Editing a nanobody against a tyrosine-type recombinase/integrase

The site on this tyrosine-type recombinase/integrase from Desulfofustis sp. PB-SRB1 poses a problem of mixed chemistry. On a largely helical surface, greasy leucine and methionine side chains lie beside threonine, lysine and arginine, so a binder has to cover nonpolar atoms without leaving polar groups short of partners. Every structure and binding outcome here comes from computation, and none is an experimental measurement.

Target sequence: MILEHAEITKIMAAPDMRTPAGYRNRIILEILYDTGIRAAEMAAVKTGDLDIVNGYLTIRSGKGAKDRVVPISSRVCGLIKTYLLMVRPAMSRGKETGYLVLNRWGTKMTPTAVWAVVKKAAKEAKIRKNVTTHTFRHTCATHMLKNGAPSVISRRCWAMRPWSPPRSTPGSPSTTSKRSTPGIIRASLYKTTTWISGARGPLN

Starting nanobody (VHH): QVQLQESGGGLVQAGGSLRLSCAASGSLTDNDLLGWYRQAPGKQREFVAISLADMTNYAGSVKGRFTISRDNAKNTVYLQMNSLEPEDTAVYYCNVNKNGYQYWGQGTQVTVSA

Here is the predicted structure of the unmutated complex.
Amino acid sequence: MILEHAEITKIMAAPDMRTPAGYRNRIILEILYDTGIRAAEMAAVKTGDLDIVNGYLTIRSGKGAKDRVVPISSRVCGLIKTYLLMVRPAMSRGKETGYLVLNRWGTKMTPTAVWAVVKKAAKEAKIRKNVTTHTFRHTCATHMLKNGAPSVISRRCWAMRPWSPPRSTPGSPSTTSKRSTPGIIRASLYKTTTWISGARGPLN
Amino acid sequence: QVQLQESGGGLVQAGGSLRLSCAASGSLTDNDLLGWYRQAPGKQREFVAISLADMTNYAGSVKGRFTISRDNAKNTVYLQMNSLEPEDTAVYYCNVNKNGYQYWGQGTQVTVSA
């Protein structure tokens, strides 16, 4: 099952962006569609895994598996910037867990809670289809095939395919210090970046 | 598409005040993240002040001295800078983040002499 662009538009508009939880929910939906990652991967994203200046998200694999890097559009990076600067501090409740998306207690969301965000948005948008995080992954892959732009669009959905780690080979926990070297994605080589980690404002 | 033009920069003695203005070519709404950023020579651009609806946030180094405000009727963002210090010397940039799309001004120089 896939979603049409009109259905995606309705789902994205469902969260109430005037509330912290609504803004967080919009961020979850935008990242899921933009990257095609799994619900558990979304729940596990750390703020240090993002390079919103260069437009990358590093997906940390478990023991014995390789990390992968997926691109994020500049527009979604701009939404993440607002979230990090204005929304996430309000949701953290004085805790610093490092996770990008937080529950109402300021701690890590579960994969089930990420699922609930998707289901709630689809219900509020009155989408008749059974919408899941897998639906977003399948829709992302399908939209890339139909658009006929394989080099750029296929890189957006590479979260569903194994491929090489970043140019500065990740491995140990020191990968954070290496995330500023976008090695293998040609589109990222065209961006100039002075961005640093943390809650300081990104540069475009 | 929004175009931004800063004004109000200049030379001022330490302890002085300046008010920066940023005129936007399109409508500003409470859903837009409005901000001022600055870049000193040899340093990375850093946030100074940001506003979303009635919420504001400030860099620690300027809190209590600087105030961001907006006039939606004039599509203008302001930065009131009081008790200026030489460390505030930088190019100040206006930023509007409209639904994830970011727009930047050209910058205005602020120089604070001892």
């Amino acid at each position: 099952m896939i979603l049409e662009h009109a259905e995606i538009t309705k789902i994205m508009a469902a969260p109430d962006m005037r509330t912290p939880a609504g803004y967080r929910n919009r961020i979850i939906l935008e990242i899921l569609y933009d990257t095609g990652i799994r619900a558990a991967e979304m729940a596990a994203v750390k703020t240090g895994d993002l390079d919103i200046v260069n437009g990358y998200l590093t997906i940390r694999s478990g023991k014995g598996a390789k990390d992968r890097v997926v691109p994020i559009s500049s527009r979604v990076c701009g939404l993440i910037k607002t979230y990090l600067l204005m929304v996430r501090p309000a949701m953290s409740r004085g805790k610093e867990t490092g996770y990008l998306v937080l529950n109402r207690w300021g701690t890590k969301m579960t994969p089930t809670a990420v699922w609930a965000v998707v289901k709630k948005a689809a219900k509020e948008a009155k989408i008749r289809k059974n919408v899941t995080t897998h639906t977003f992954r399948h829709t992302c892959a399908t939209h890339m095939l139909k658009n006929g732009a394989p080099s750029v669009i296929s890189r957006r959905c590479w979260a569903m395919r194994p491929w090489s780690p970043p140019r500065s080979t990740p491995g140990s926990p020191s990968t954070t210090s290496k995330r500023s070297t976008p090695g293998i994605i040609r589109a990222s080589l065209y961006k100039t970046t002075t961005w640093i980690s943390g809650a300081r404002g990104p540069l475009n | 598409q929004v175009q931004l033009q800063e004004s109000g920069g200049g030379l001022v003695q330490a302890g002085g005040s300046l008010r920066l203005s940023c005129a936007a070519s399109g409508s500003l709404t409470d859903n837009d993240l409005l901000g001022w950023y600055r870049q000193a020579p040899g340093k990375q651009r850093e946030f100074v002040a940001i506003s979303l609806a009635d919420m504001t946030n400030y860099a620690g180094s300027v809190k209590g001295r600087f105030t961001i405000s907006r006039d939606n009727a004039k599509n203008t963002v302001y930065l009131q800078m009081n008790s200026l210090e030489p460390e505030d010397t930088a190019v100040y940039y206006c930023n509007v983040n409209k639904n994830g799309y970011q727009y930047w001004g050209q910058g205005t120089q602020v120089t604070v002499s001892a």

Residues are numbered sequentially along each chain, not by an antibody scheme. All edits are in the binder, and each mutant is built on and compared with the incumbent, the best design so far.

Q: Binder L33 in CDR1 rests against target T82 and M86, and L52 in CDR2 against M86. Is the nanobody a worse binder after L33I and L52F?

A: No, it is predicted to bind far better, and this mutant becomes the incumbent. I33 keeps only T82, while F52 spreads across target M17, Y23 and M86. The pose shifts, bringing binder F47 against target L85, I50 against T82 and A53 against R18. The broad aromatic ring plausibly suits this nonpolar patch, but neither edit can be credited alone.

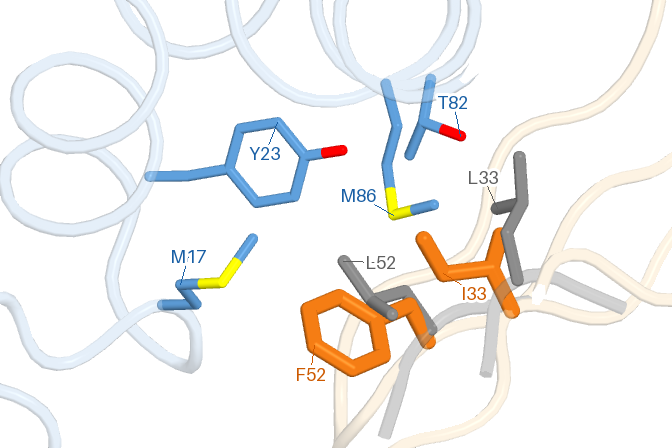
L52F and L33I near target M17, Y23, T82 and M86, with old side chains in gray, new ones in orange and target residues in blue. Only one of the repeated predictions is pictured each time, with dashes for its possible hydrogen bonds; the discussion ignores those that don't recur across predictions.

Q: Binder I33 touches target T82. In CDR3, N99 hydrogen-bonds to target R26 and, through its backbone, to R75. Should I33R and N99Q go into affinity maturation?

A: No; together they are predicted to undermine binding severely. No reliable pose emerges, so the new contacts are unknown. Arginine may be too long and charged for its place, or glutamine may overshoot the hydrogen bond to R26.

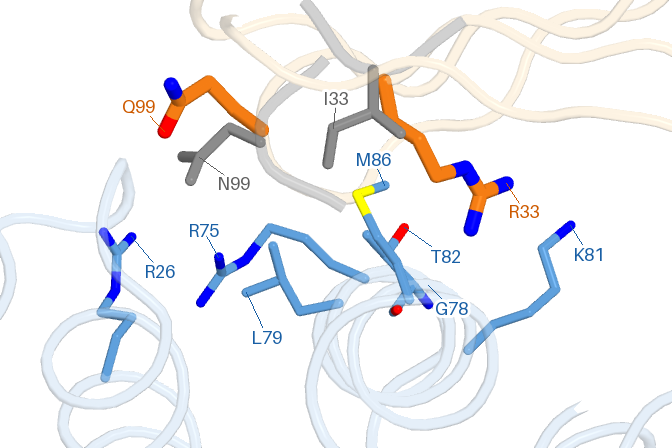
I33R and N99Q laid onto the earlier pose, near target R26, R75, T82 and M86.

Q: Binder M55 in CDR2 lies against target M86 and W195. Does M55W raise, lower or preserve binding?

A: It lowers predicted binding sharply. The tryptophan meets target P20, M86 and S197, the pose moves, and binder N97 loses its hydrogen bond to target T82. The rigid ring probably cannot settle where flexible methionine does.

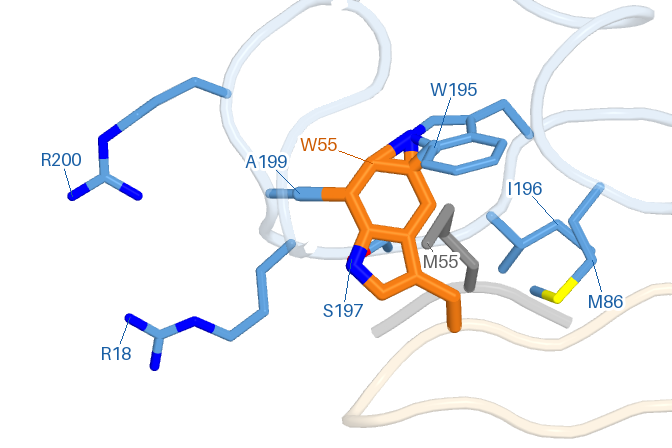
M55W with target R18, M86, W195, I196 and S197.

Q: How does N99S, which changes the binder residue bonded to target R26 and R75, compare with the incumbent in affinity?

A: It falls far short in the prediction. In a shifted pose, serine only grazes target R75 and L79. It is likely too short to reach R26 as asparagine does.

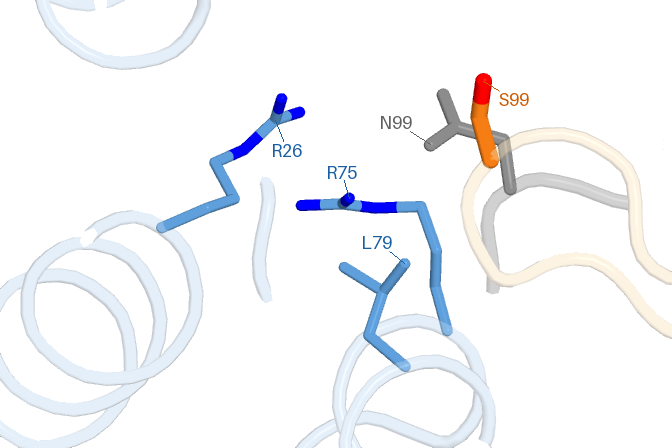
N99S with target R26, R75 and L79.

Q: Binder I50 in CDR2 covers target T82, L85 and M86, while N97 in CDR3 hydrogen-bonds to T82 and the backbone of target G78. Is the nanobody worse after I50Q and N97S?

A: Yes, it is expected to bind much worse, and it cannot be placed with confidence. Glutamine would put a polar amide on greasy surface, and serine may not span the partners of N97. Either or both could be responsible.

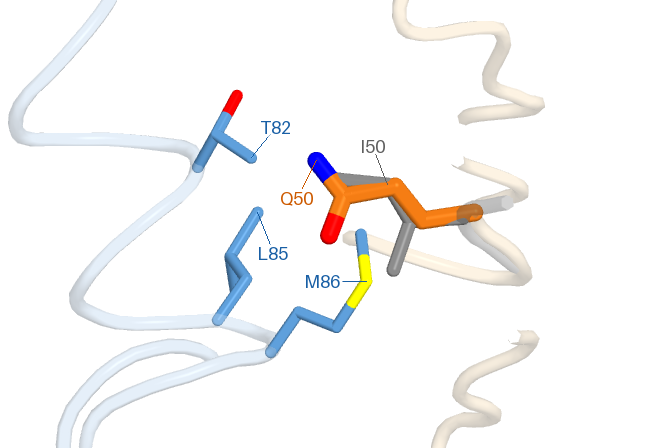
I50Q laid onto the earlier pose, near target T82, L85 and M86.

Q: Binder G100 in CDR3 only brushes target S74, R75, G78 and L79. Does G100S belong in affinity maturation?

A: No; the predicted loss is large, and no dependable pose is found. There may be no room for a side chain so near the helix, or the loop may need a backbone bend that glycine makes easily.

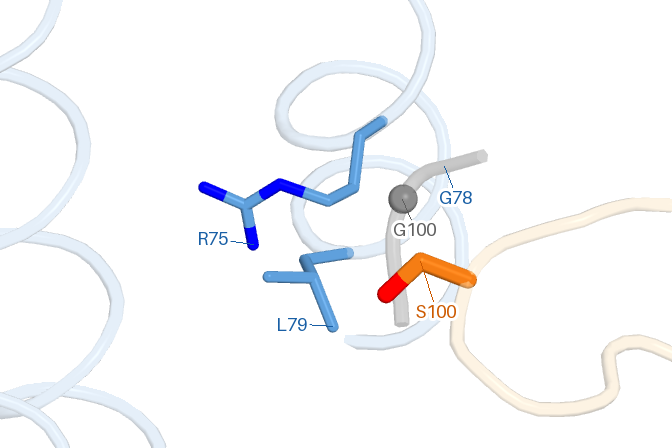
G100S with target R75, G78 and L79.

Q: Binder Q102 in CDR3 sits against target G78 and hydrogen-bonds to K81. Does Q102G raise, lower or preserve binding?

A: It greatly lowers computed binding. Glycine makes no lasting contact, the pose shifts, and binder N97 loses its bonds to target G78 and T82. Glutamine seems to partner the lysine and help hold the loop against the helix.

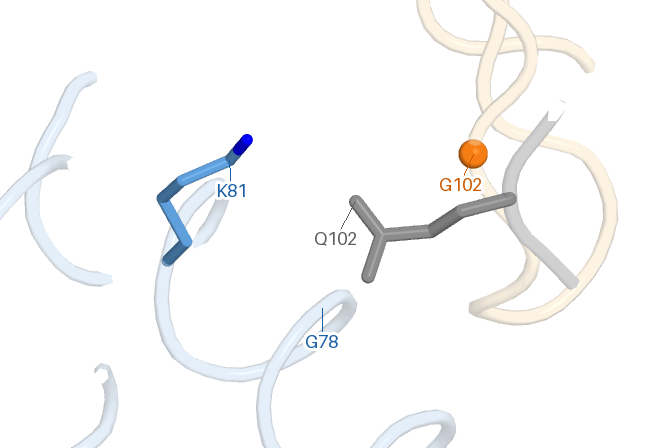
Q102G with target G78 and K81.

Q: Binder S51 in CDR2 makes only glancing contact with target M86. How does S51W compare with the incumbent?

A: It matches it closely in predicted affinity and is not carried forward. Although the pose moves, tryptophan also just skims M86, which suggests that this side chain points away from the interface.

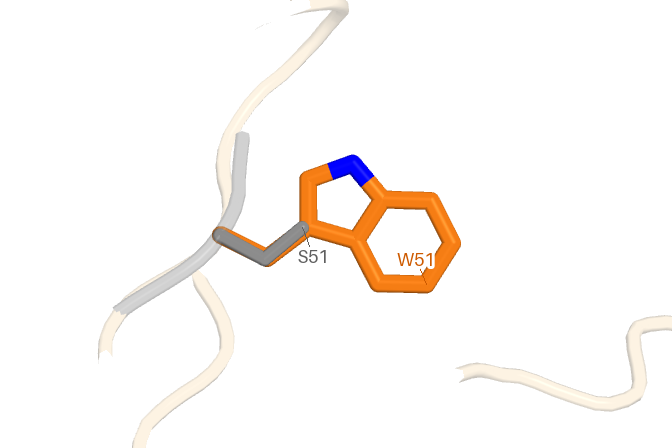
S51W, with no target residue close enough to be drawn.

Q: Is the nanobody worse after G100R, at the glycine that lightly touches target S74, R75, G78 and L79?

A: Yes, it is predicted to bind far worse, with no trustworthy pose. Positive charge near target R75 may hurt, but small, neutral serine also fares badly, so the loss of glycine itself is the simpler explanation.

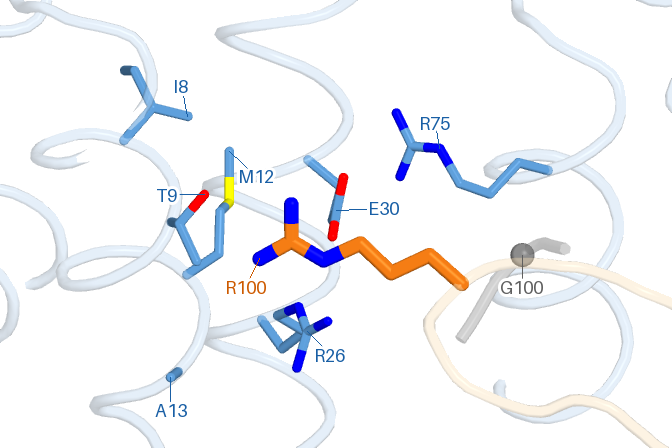
G100R with target M12, R26, E30 and R75.

Q: Binder N31 in CDR1 hydrogen-bonds to target R18. Should N31T go into affinity maturation?

A: No; it is predicted to weaken binding. The pose changes, and threonine holds no consistent contact with the target. Its shorter, branched side chain probably cannot present an oxygen where the arginine needs one.

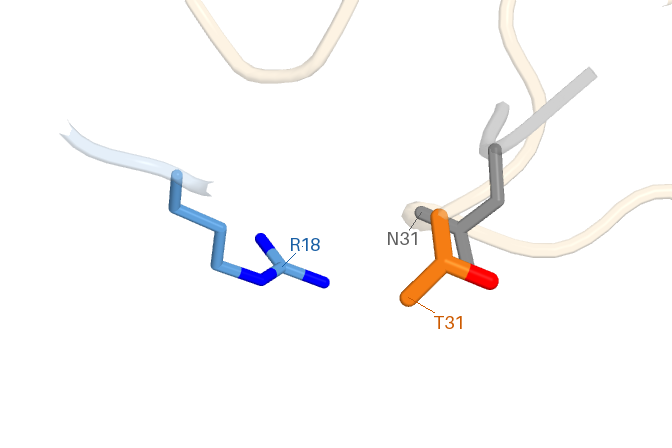
N31T with target R18.

Q: Does M55S, at the binder methionine lying on target M86 and W195, raise, lower or preserve binding?

A: It lowers modelled binding steeply. The pose shifts, and serine scarcely reaches M86. Taken with the tryptophan result, this suggests a need for a nonpolar side chain that is long but pliable.

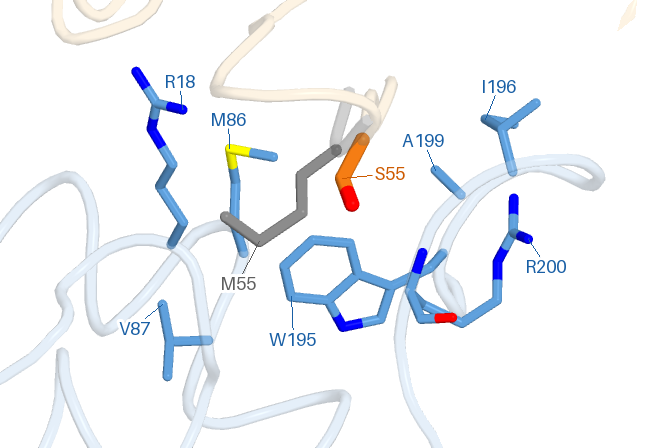
M55S with target M86, V87, W195 and I196.

Q: How does Q102R, replacing the binder glutamine that meets target G78 and K81, compare with the incumbent?

A: Its predicted affinity is far lower, and its placement is uncertain. Arginine cannot accept a hydrogen bond from K81 and would put like charges together. As with glycine, the lysine presumably loses a partner.

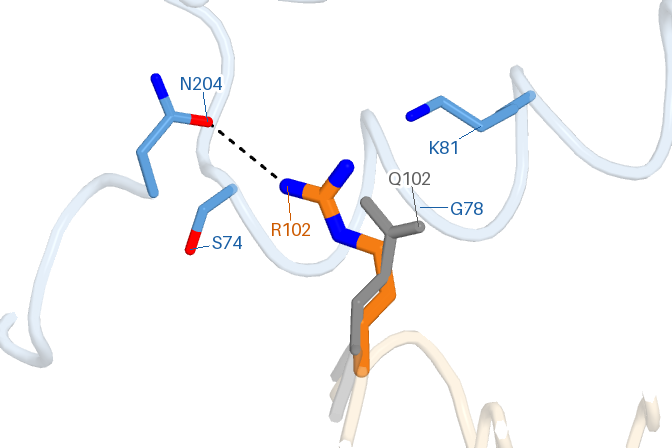
Q102R with target S74, G78 and K81.

Q: Binder N31 bonds to target R18, and I50 covers target T82, L85 and M86. Is the nanobody worse after N31D and I50M?

A: Yes, the pair is predicted to bind much worse. Aspartate hardly meets R18, despite their opposite charges. M50 keeps the partners of isoleucine, but the pose shifts and binder M55 comes off target M86. The weakened R18 contact or the altered packing could explain the drop, and this mutant cannot separate them.

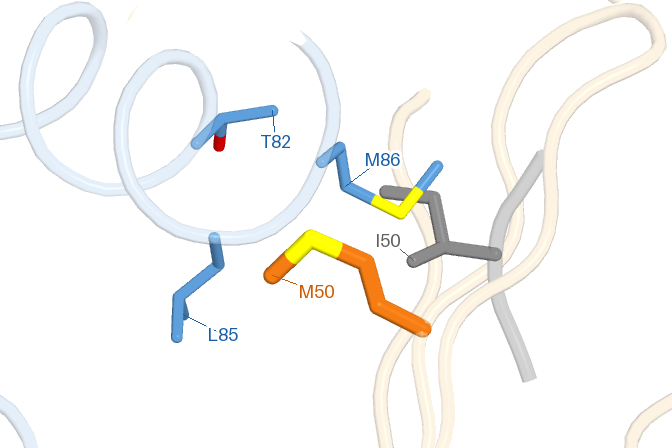
I50M with target T82, L85 and M86.

Q: Binder I33 rests on target T82. Should I33T go into affinity maturation?

A: Yes; it is predicted to boost binding, and this mutant becomes the incumbent. Threonine stays against T82 and adds a hydrogen bond to it. As the pose adjusts, binder F52 gains contact with T82 and I50 gives it up. The likely advantage is that threonine keeps a branched shape while offering a hydroxyl to the target's own.

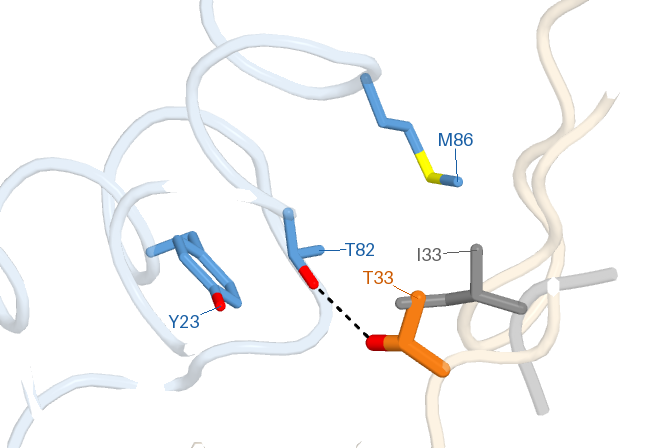
I33T with target Y23, T82 and M86.

Q: Binder N97 hydrogen-bonds to target T82 and the G78 backbone. Does N97L raise, lower or preserve binding?

A: It lowers predicted binding. In a shifted pose, leucine leans on target G78 and K81. It is close to asparagine in size, but its nonpolar contact apparently does not repay the lost hydrogen bonds.

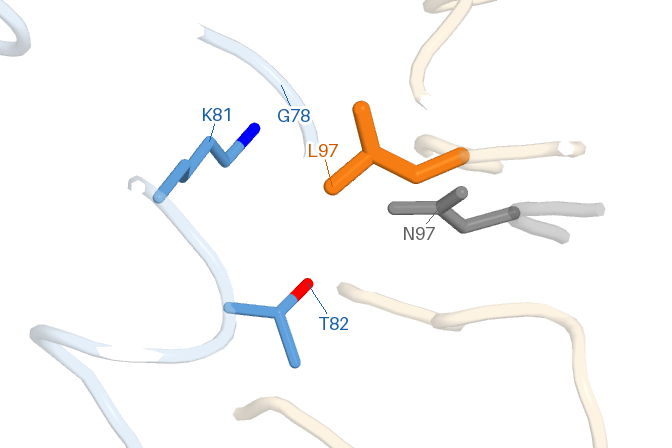
N97L with target G78, K81 and T82.

The best design overall is the I33T mutant, which differs from the start by L33T and L52F. It is predicted to bind far better than the starting nanobody, and its interface is modelled with confidence.

Final sequence: QVQLQESGGGLVQAGGSLRLSCAASGSLTDNDTLGWYRQAPGKQREFVAISFADMTNYAGSVKGRFTISRDNAKNTVYLQMNSLEPEDTAVYYCNVNKNGYQYWGQGTQVTVSA

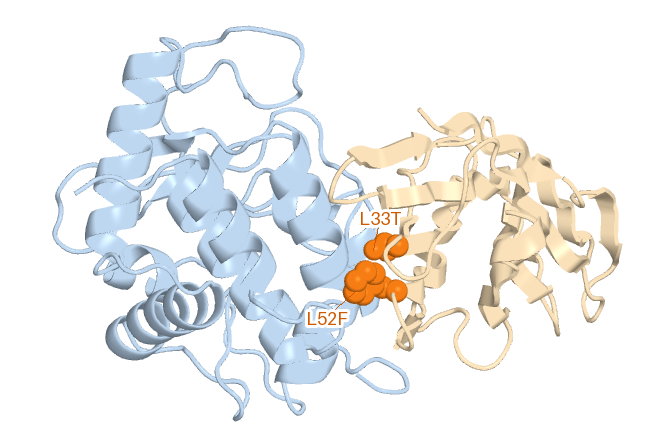
The final complex, with the target in pale blue, the binder in pale orange and side chains that differ from the start as orange spheres.

What the predictions favor against this target is a nonpolar cluster with well-fitted, neutral hydrogen-bonding groups beside it. Binder F47, I50, F52 and M55 together cover target L85, M86, M17, Y23 and W195. Flexible methionine suits position 55, and the best design has an aromatic ring at 52 and branched isoleucine at 50, though those positions are never edited alone.

On the polar side, the predictions favor threonine at binder position 33 and asparagine at 97 for target T82, with N97 also reaching the G78 backbone. Target K81 is met by binder Y37, N95 and Q102, and target R18 by N31. Asparagine at 99 and glycine at 100 appear worth keeping, although the early hydrogen bonds of N99 are not evident in the final pose. Position 51 tolerates bulk without gain. The changes to avoid, by these predictions, are a side chain at 100, positive charge facing K81, a much larger or smaller residue at 55, and shorter or greasy replacements for the hydrogen-bonding amides.